# Fitting a nanobody to an exposed β-sheet

How does a binder cover greasy side chains while also satisfying the charged and polar groups beside them? That is the problem posed by this site on a TIGR03067 domain-containing protein from Candidatus Rokubacteria bacterium. Its strands display methionine, valine and phenylalanine alongside threonine, arginine and aspartate.

The target sequence is: MSGARGLMLSSALLLFSCASLHSPVAIPNTQTLAGAWHGRVSGFAGHAMAVMTIADTGAYSGTMFLDAGDKPFQGAIVVVDSGRVRYQGTLGNGIVRLEQRGGTQVLRFVQDGGGGGASFSRPP

The starting nanobody (VHH) is: QVQLQESGGGSVQPGGSLTLSCAASGYTGRIILMGWFRQAPGKENEGVAAIYVSDGDTTYADSVKGRFTISRDNAKDTVYLRMNSLKPEDTAIYYCASIVYDPAEKKFTRYWGQGTQVTVSS

Structure prediction before any mutation:
Amino acid sequence: MSGARGLMLSSALLLFSCASLHSPVAIPNTQTLAGAWHGRVSGFAGHAMAVMTIADTGAYSGTMFLDAGDKPFQGAIVVVDSGRVRYQGTLGNGIVRLEQRGGTQVLRFVQDGGGGGASFSRPP
Amino acid sequence: QVQLQESGGGSVQPGGSLTLSCAASGYTGRIILMGWFRQAPGKENEGVAAIYVSDGDTTYADSVKGRFTISRDNAKDTVYLRMNSLKPEDTAIYYCASIVYDPAEKKFTRYWGQGTQVTVSS
């Protein structure tokens, strides 16, 4: 795209980046993630509202509020070598990130290969 | 004691409208989600619509998109389901449901209403 003079693309990228800034937060162990979370699970057919509980061990379970009724989900979060954090289970497999936005932390599941994931926050 | 009190069910002709309401009371903790499910004779429960208490985000079953609207009165812990362009296929018992977080128990608990009948027939 030789006509991509950077005017619109650069401006759109800058605005998008500024509006969506999240700072990464370290996850030293699964105990720091333990407790209750609520959020959204996204996939091929759109998104579902969800709640989740994570145990100290990193085992998690939750429920999605779906148009075909509630759907339970479960899995495990593991901290692998070099501090990488991953999830596996009935929602699929991928990377776990914790991000800080202002006064709120957002836990993200980012599915391997794209096309899905989840975002959670602590209950108020 | 958590209670979900539904109202607004009844009988209508095809093409008609009804509004269901559901008031939550008696809970300890925070309501996270409220929504509606329905069960037609001989069928399993299906989700109809849900609303996120914190930001008002909504989701709908494909079969009701464009016809049904869920809304919430923030001050009253009440959700409404406005059902337009009703079809015989919408005939069911409609149940209110909520997810409540109890910070003392660190648990999510789901509660159901008693159900309200909606009948669409000529």

All structures and binding effects here are computed, not measured, and may be mistaken. Numbering runs sequentially along each chain, without an antibody scheme. Each design is compared with its parent, the best design so far.

## 1. What does A97Y do at the base of CDR3?

With A97Y, predicted binding is reduced. The binder's Ala97 has no lasting contact with the target, and the tyrosine version cannot be placed reliably. A rigid ring may fit poorly here.

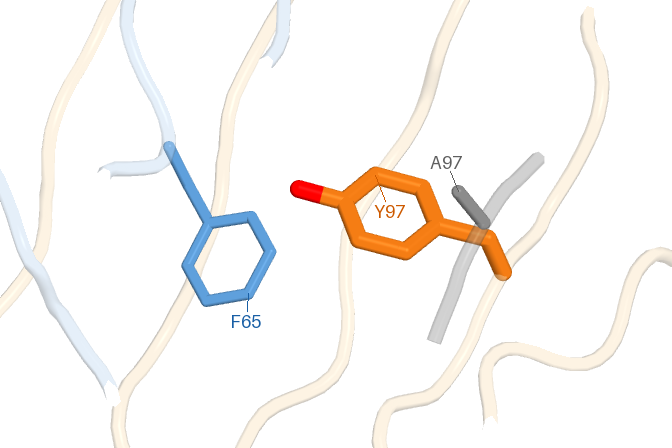
A97Y beside target Phe65, with the old side chain gray, the new one orange and the target blue. Throughout, dashed lines are the polar contacts of just the one model drawn; the text counts only contacts that most of the models share.

## 2. How does I32Q fare in CDR1?

I32Q scores below the parent. The binder's Ile32 rests against target His38, whereas glutamine yields no dependable complex. Trading a compact hydrocarbon for a flexible amide probably weakens that packing.

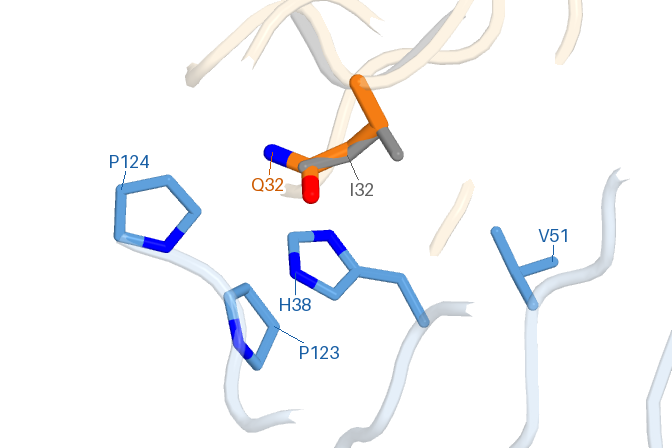
I32Q with target His38, Val51, Pro123 and Pro124.

## 3. What comes of Y52F+T58S+F108L?

Y52F+T58S+F108L is a better predicted binder and becomes the parent. In CDR2, Phe52 keeps the ring against target His38, Gly39 and Met49, but gives up tyrosine's hydrogen bond to the Gly39 backbone and its packing with Arg40. Where Thr58 only grazes target Met49, Ser58 hydrogen-bonds through its backbone to target Arg40.

In CDR3, Phe108 covers target Ala36, Trp37 and Val51, while Leu108 lies along Val51, Met52 and Thr53. Other binder residues adjust: Tyr101 trades target Pro123 for Thr53, Ile32 and Ser54 reach the target's terminal prolines, and Phe37 leaves target Gly69. No single swap can take the credit.

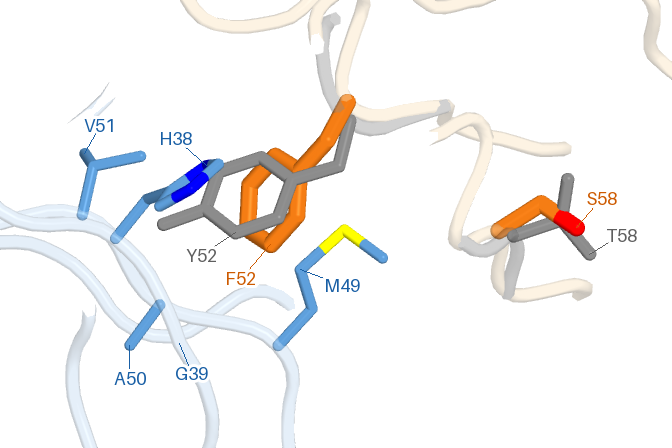
Y52F and T58S near target His38, Gly39 and Met49, with the old binder laid onto the new pose.

## 4. What happens with Y101N?

Y101N is disfavored by the calculation. The binder's Tyr101 lies across target Gly35, Ala36 and Thr53, while asparagine only brushes Ala36 and the terminal prolines. The binder's Leu108 also trades target Thr53 for Ala36. Asparagine seems too small to cover this patch.

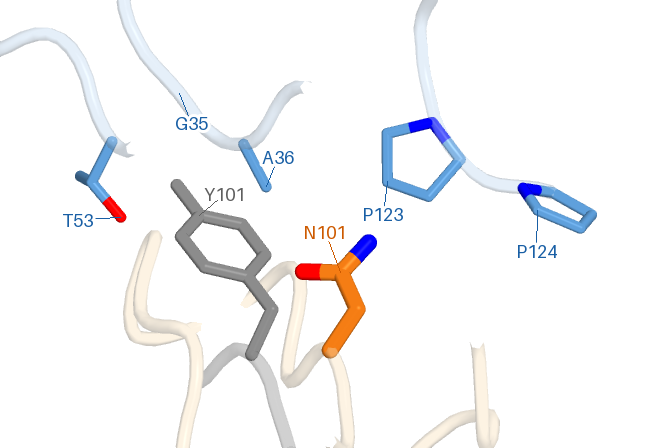
Y101N with target Gly35, Ala36, Thr53, Pro123 and Pro124.

## 5. What is the effect of S58L?

S58L makes the modelled interaction weaker. The backbone hydrogen bond to target Arg40 survives, but the binder's Ile32 and Ser54 leave target Pro123 and Pro124, while its Ser54 and Asp55 gain hydrogen bonds to target His38. Leucine's bulk may nudge the loops into a less favorable arrangement.

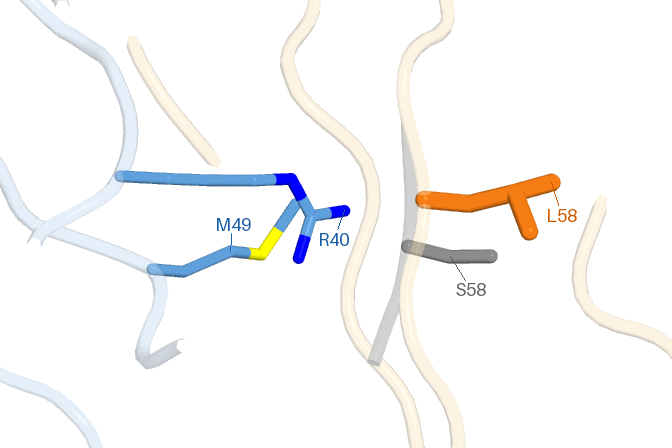
S58L beside target Arg40 and Met49.

## 6. How does L33W+K107S+L108Q compare?

L33W+K107S+L108Q scores far below the parent, with no trustworthy bound structure. In the parent, Leu33 meets target Met49 and Phe65, Leu108 follows target Val51 to Thr53, and Lys107 has no stable partner. Crowding by tryptophan or the polarity of glutamine could be responsible, but their effects are not separated.

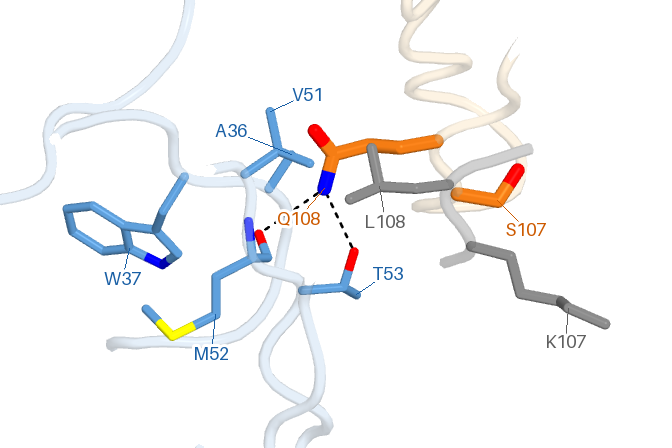
L108Q and K107S with target Ala36, Trp37, Val51, Met52 and Thr53.

## 7. What does Y101K change?

Y101K is a much poorer predicted binder. Tyrosine's packing over target Gly35, Ala36 and Thr53 gives way to an uncertain placement. Lysine's flexible, charged chain is probably a poor match for this uncharged surface.

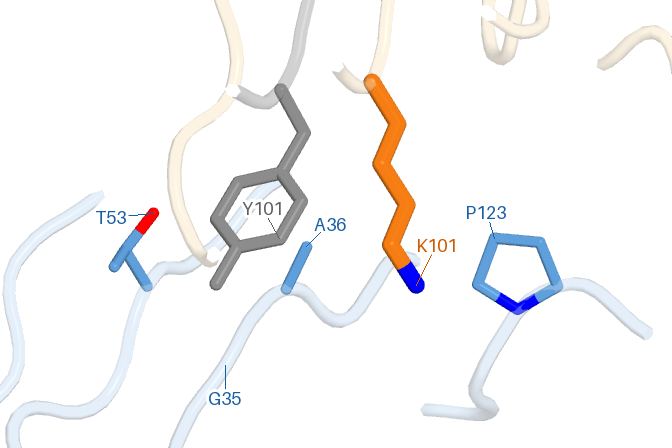
Y101K near target Gly35, Ala36, Thr53 and Pro123.

## 8. Where does R30V leave the design?

R30V leaves predicted binding essentially unchanged, and the parent stays. The binder's Arg30 hydrogen-bonds to the backbone of target Pro124, while valine makes no persistent contact. That bond, at the very end of the target chain, apparently contributes little.

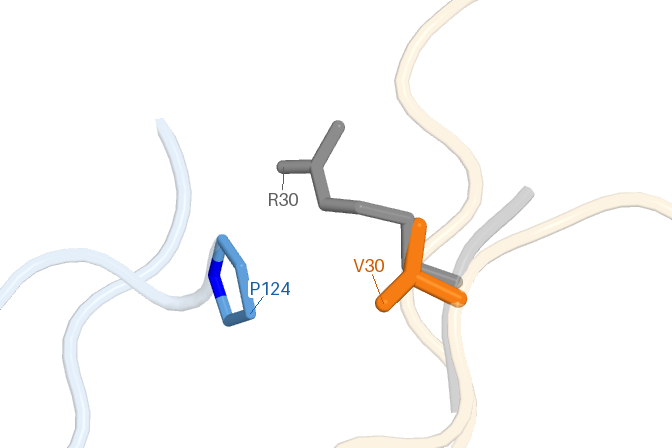
R30V beside target Pro124.

## 9. What follows from L108I?

L108I is strongly disfavored by the calculation. The binder's Leu108 fits along target Val51, Met52 and Thr53, yet its isomer gives no convincing complex. Isoleucine branches closer to the backbone, which suggests that shape matters here beyond greasiness.

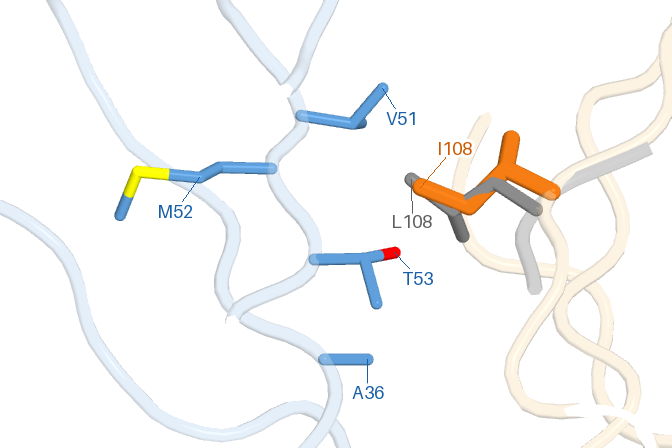
L108I with target Ala36, Val51, Met52 and Thr53.

## 10. How does S54A+D57Y+I99T fare?

With S54A+D57Y+I99T, predicted binding is greatly reduced, and the binder's position is unresolved. In the parent, Ser54 touches target Pro124, Asp57 forms a salt bridge with target Arg40, and Ile99 leans on target Phe65. Losing the charge pair or making the isoleucine site polar could each hurt, though no swap is tested alone.

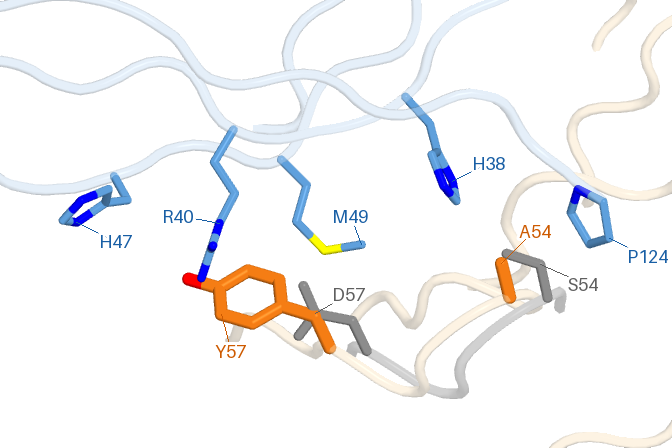
D57Y and S54A near target His38, Arg40, Met49 and Pro124.

## 11. What does Y101Q do?

Y101Q makes the modelled interaction much weaker, leaving no reliable arrangement to inspect. Glutamine is longer than asparagine, but presumably still lacks the broad face that the binder's tyrosine lays over target Gly35, Ala36 and Thr53.

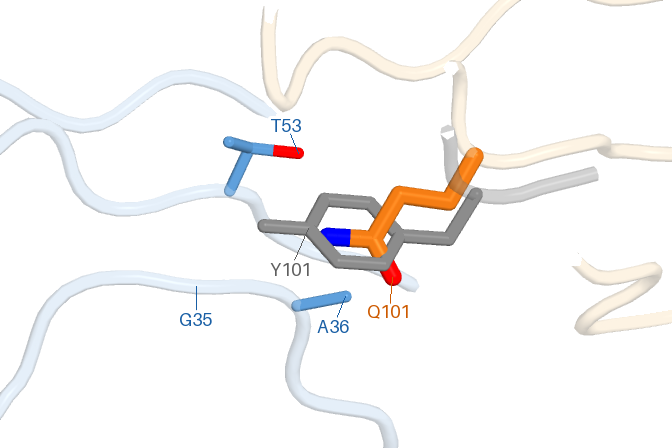
Y101Q with target Gly35, Ala36 and Thr53.

## 12. What comes of L33I+D57L+I99K?

L33I+D57L+I99K is a far poorer predicted binder, with no well-defined complex. The swaps reshape the side chain against target Met49 and Phe65, remove the acid paired with target Arg40, and put a charge where isoleucine meets Phe65. Any of these could contribute.

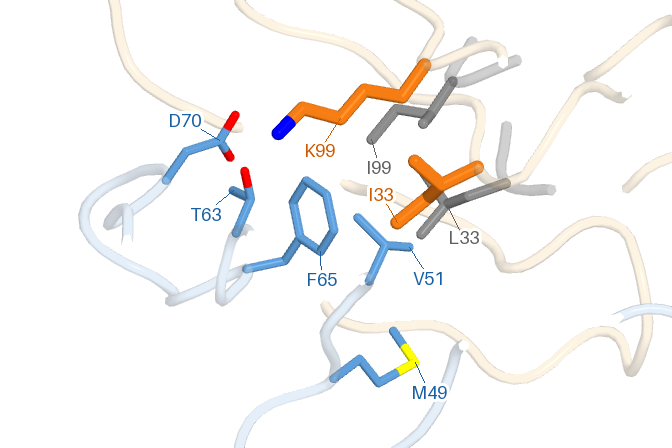
I99K and L33I near target Met49, Val51, Thr63, Phe65 and Asp70.

## 13. What happens with A97R?

A97R is favored by the calculation and is carried forward. Where alanine has no steady partner, the binder's Arg97 reaches target Phe65 and forms a salt bridge with target Asp70. The binder's Arg110 also gains a hydrogen bond to target Thr63. Since tyrosine is disfavored here, flexible reach and positive charge are likelier explanations than size.

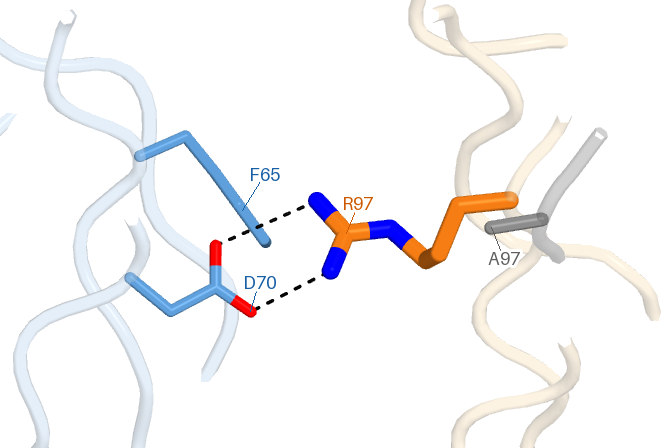
A97R beside target Phe65 and Asp70.

## 14. What is the effect of K106N?

K106N scores far above the parent and replaces it. The binder's Lys106 forms a salt bridge with target Asp56, whereas Asn106 hydrogen-bonds to the backbone of target Ile54. A short amide meeting the backbone may hold CDR3 more precisely than a mobile lysine, although this exchange does not fully explain so large a gain.

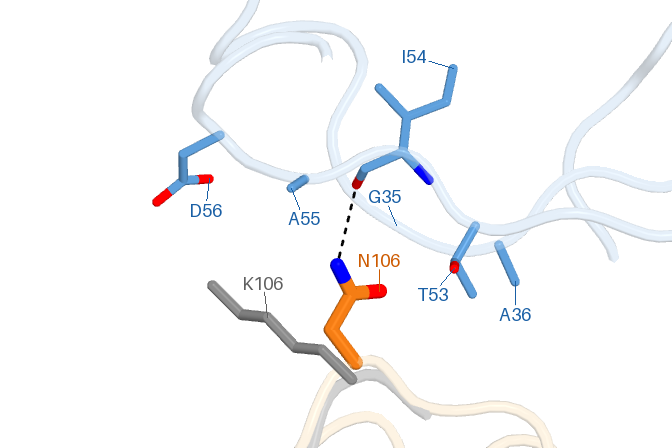
K106N with target Thr53, Ile54, Ala55 and Asp56.

## 15. How does Y101W compare?

Y101W scores about level with the parent, so tyrosine stays. Tryptophan still covers target Gly35 and Ala36 but leaves Thr53, which the binder's Asn106 now touches. Set against asparagine, lysine and glutamine, this points to an aromatic face as the useful feature.

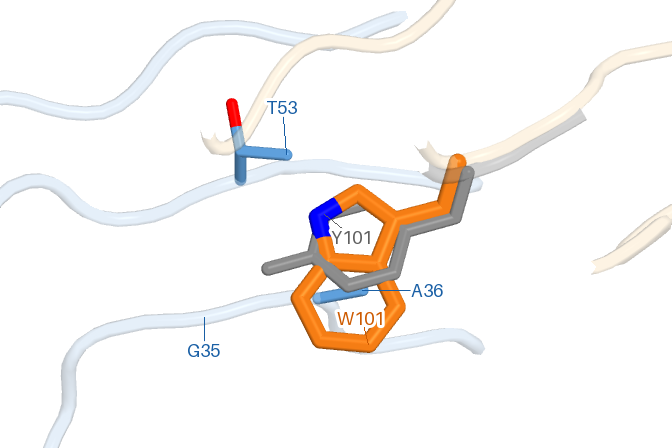
Y101W near target Gly35, Ala36 and Thr53.

## 16. What does L33A change?

With L33A, predicted binding is about the same, and the swap is not kept. In this parent Leu33 sits against target Met49 and Val51, while alanine meets target Phe65. The binder's Phe52 gains target Ala50 and Phe65, and its Phe37 moves from Phe65 to target Asp70. This repacking may offset the smaller side chain and the loss of backbone hydrogen bonds to target Asp67 and Arg40.

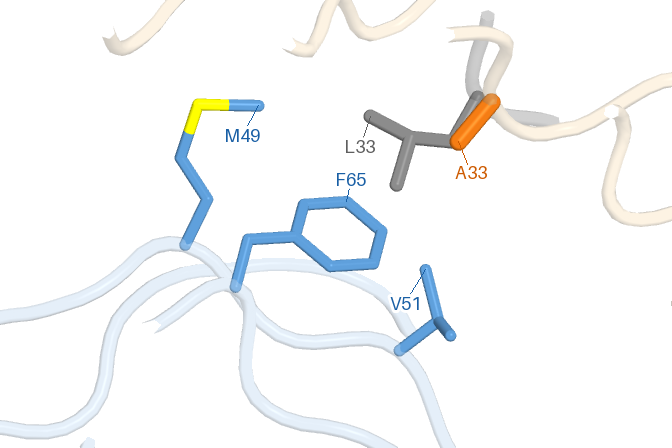
L33A with target Met49, Val51 and Phe65.

## Which design comes out best?

The best design carries Y52F+T58S+A97R+K106N+F108L. It is a far better predicted binder than the start, and its interface is modelled with confidence.

Its sequence is: QVQLQESGGGSVQPGGSLTLSCAASGYTGRIILMGWFRQAPGKENEGVAAIFVSDGDSTYADSVKGRFTISRDNAKDTVYLRMNSLKPEDTAIYYCRSIVYDPAENKLTRYWGQGTQVTVSS

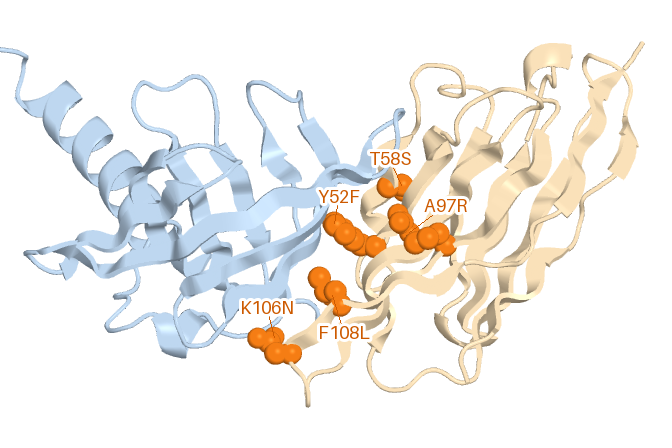
The final complex, with the target pale blue, the binder pale orange and side chains that differ from the start as orange spheres.

## What does this target want from a binder?

The predictions favor a closely fitted CDR3: an aromatic ring at 101 over target Gly35 and Ala36, leucine at 108 along target Val51 to Thr53, and asparagine at 106 against the backbone of target Ile54. They also favor arginine at 97, joining the binder's Arg110 at target Asp70.

The best model covers target Met49, Val51 and Phe65 with the binder's hydrophobic residues at 33, 37, 52 and 99, and pairs its Asp57 with target Arg40. Support for positions 52, 57 and 99 comes only from combined swaps, and 37 is untested. Binder position 30 tolerates valine, and 33 tolerates alanine.

The calculations argue against amides or lysine at binder position 101, isoleucine at 108, tyrosine at 97, glutamine at 32 and leucine at 58. Overall, they favor well-shaped nonpolar packing on the sheet, with polar groups placed where a target charge or backbone can meet them.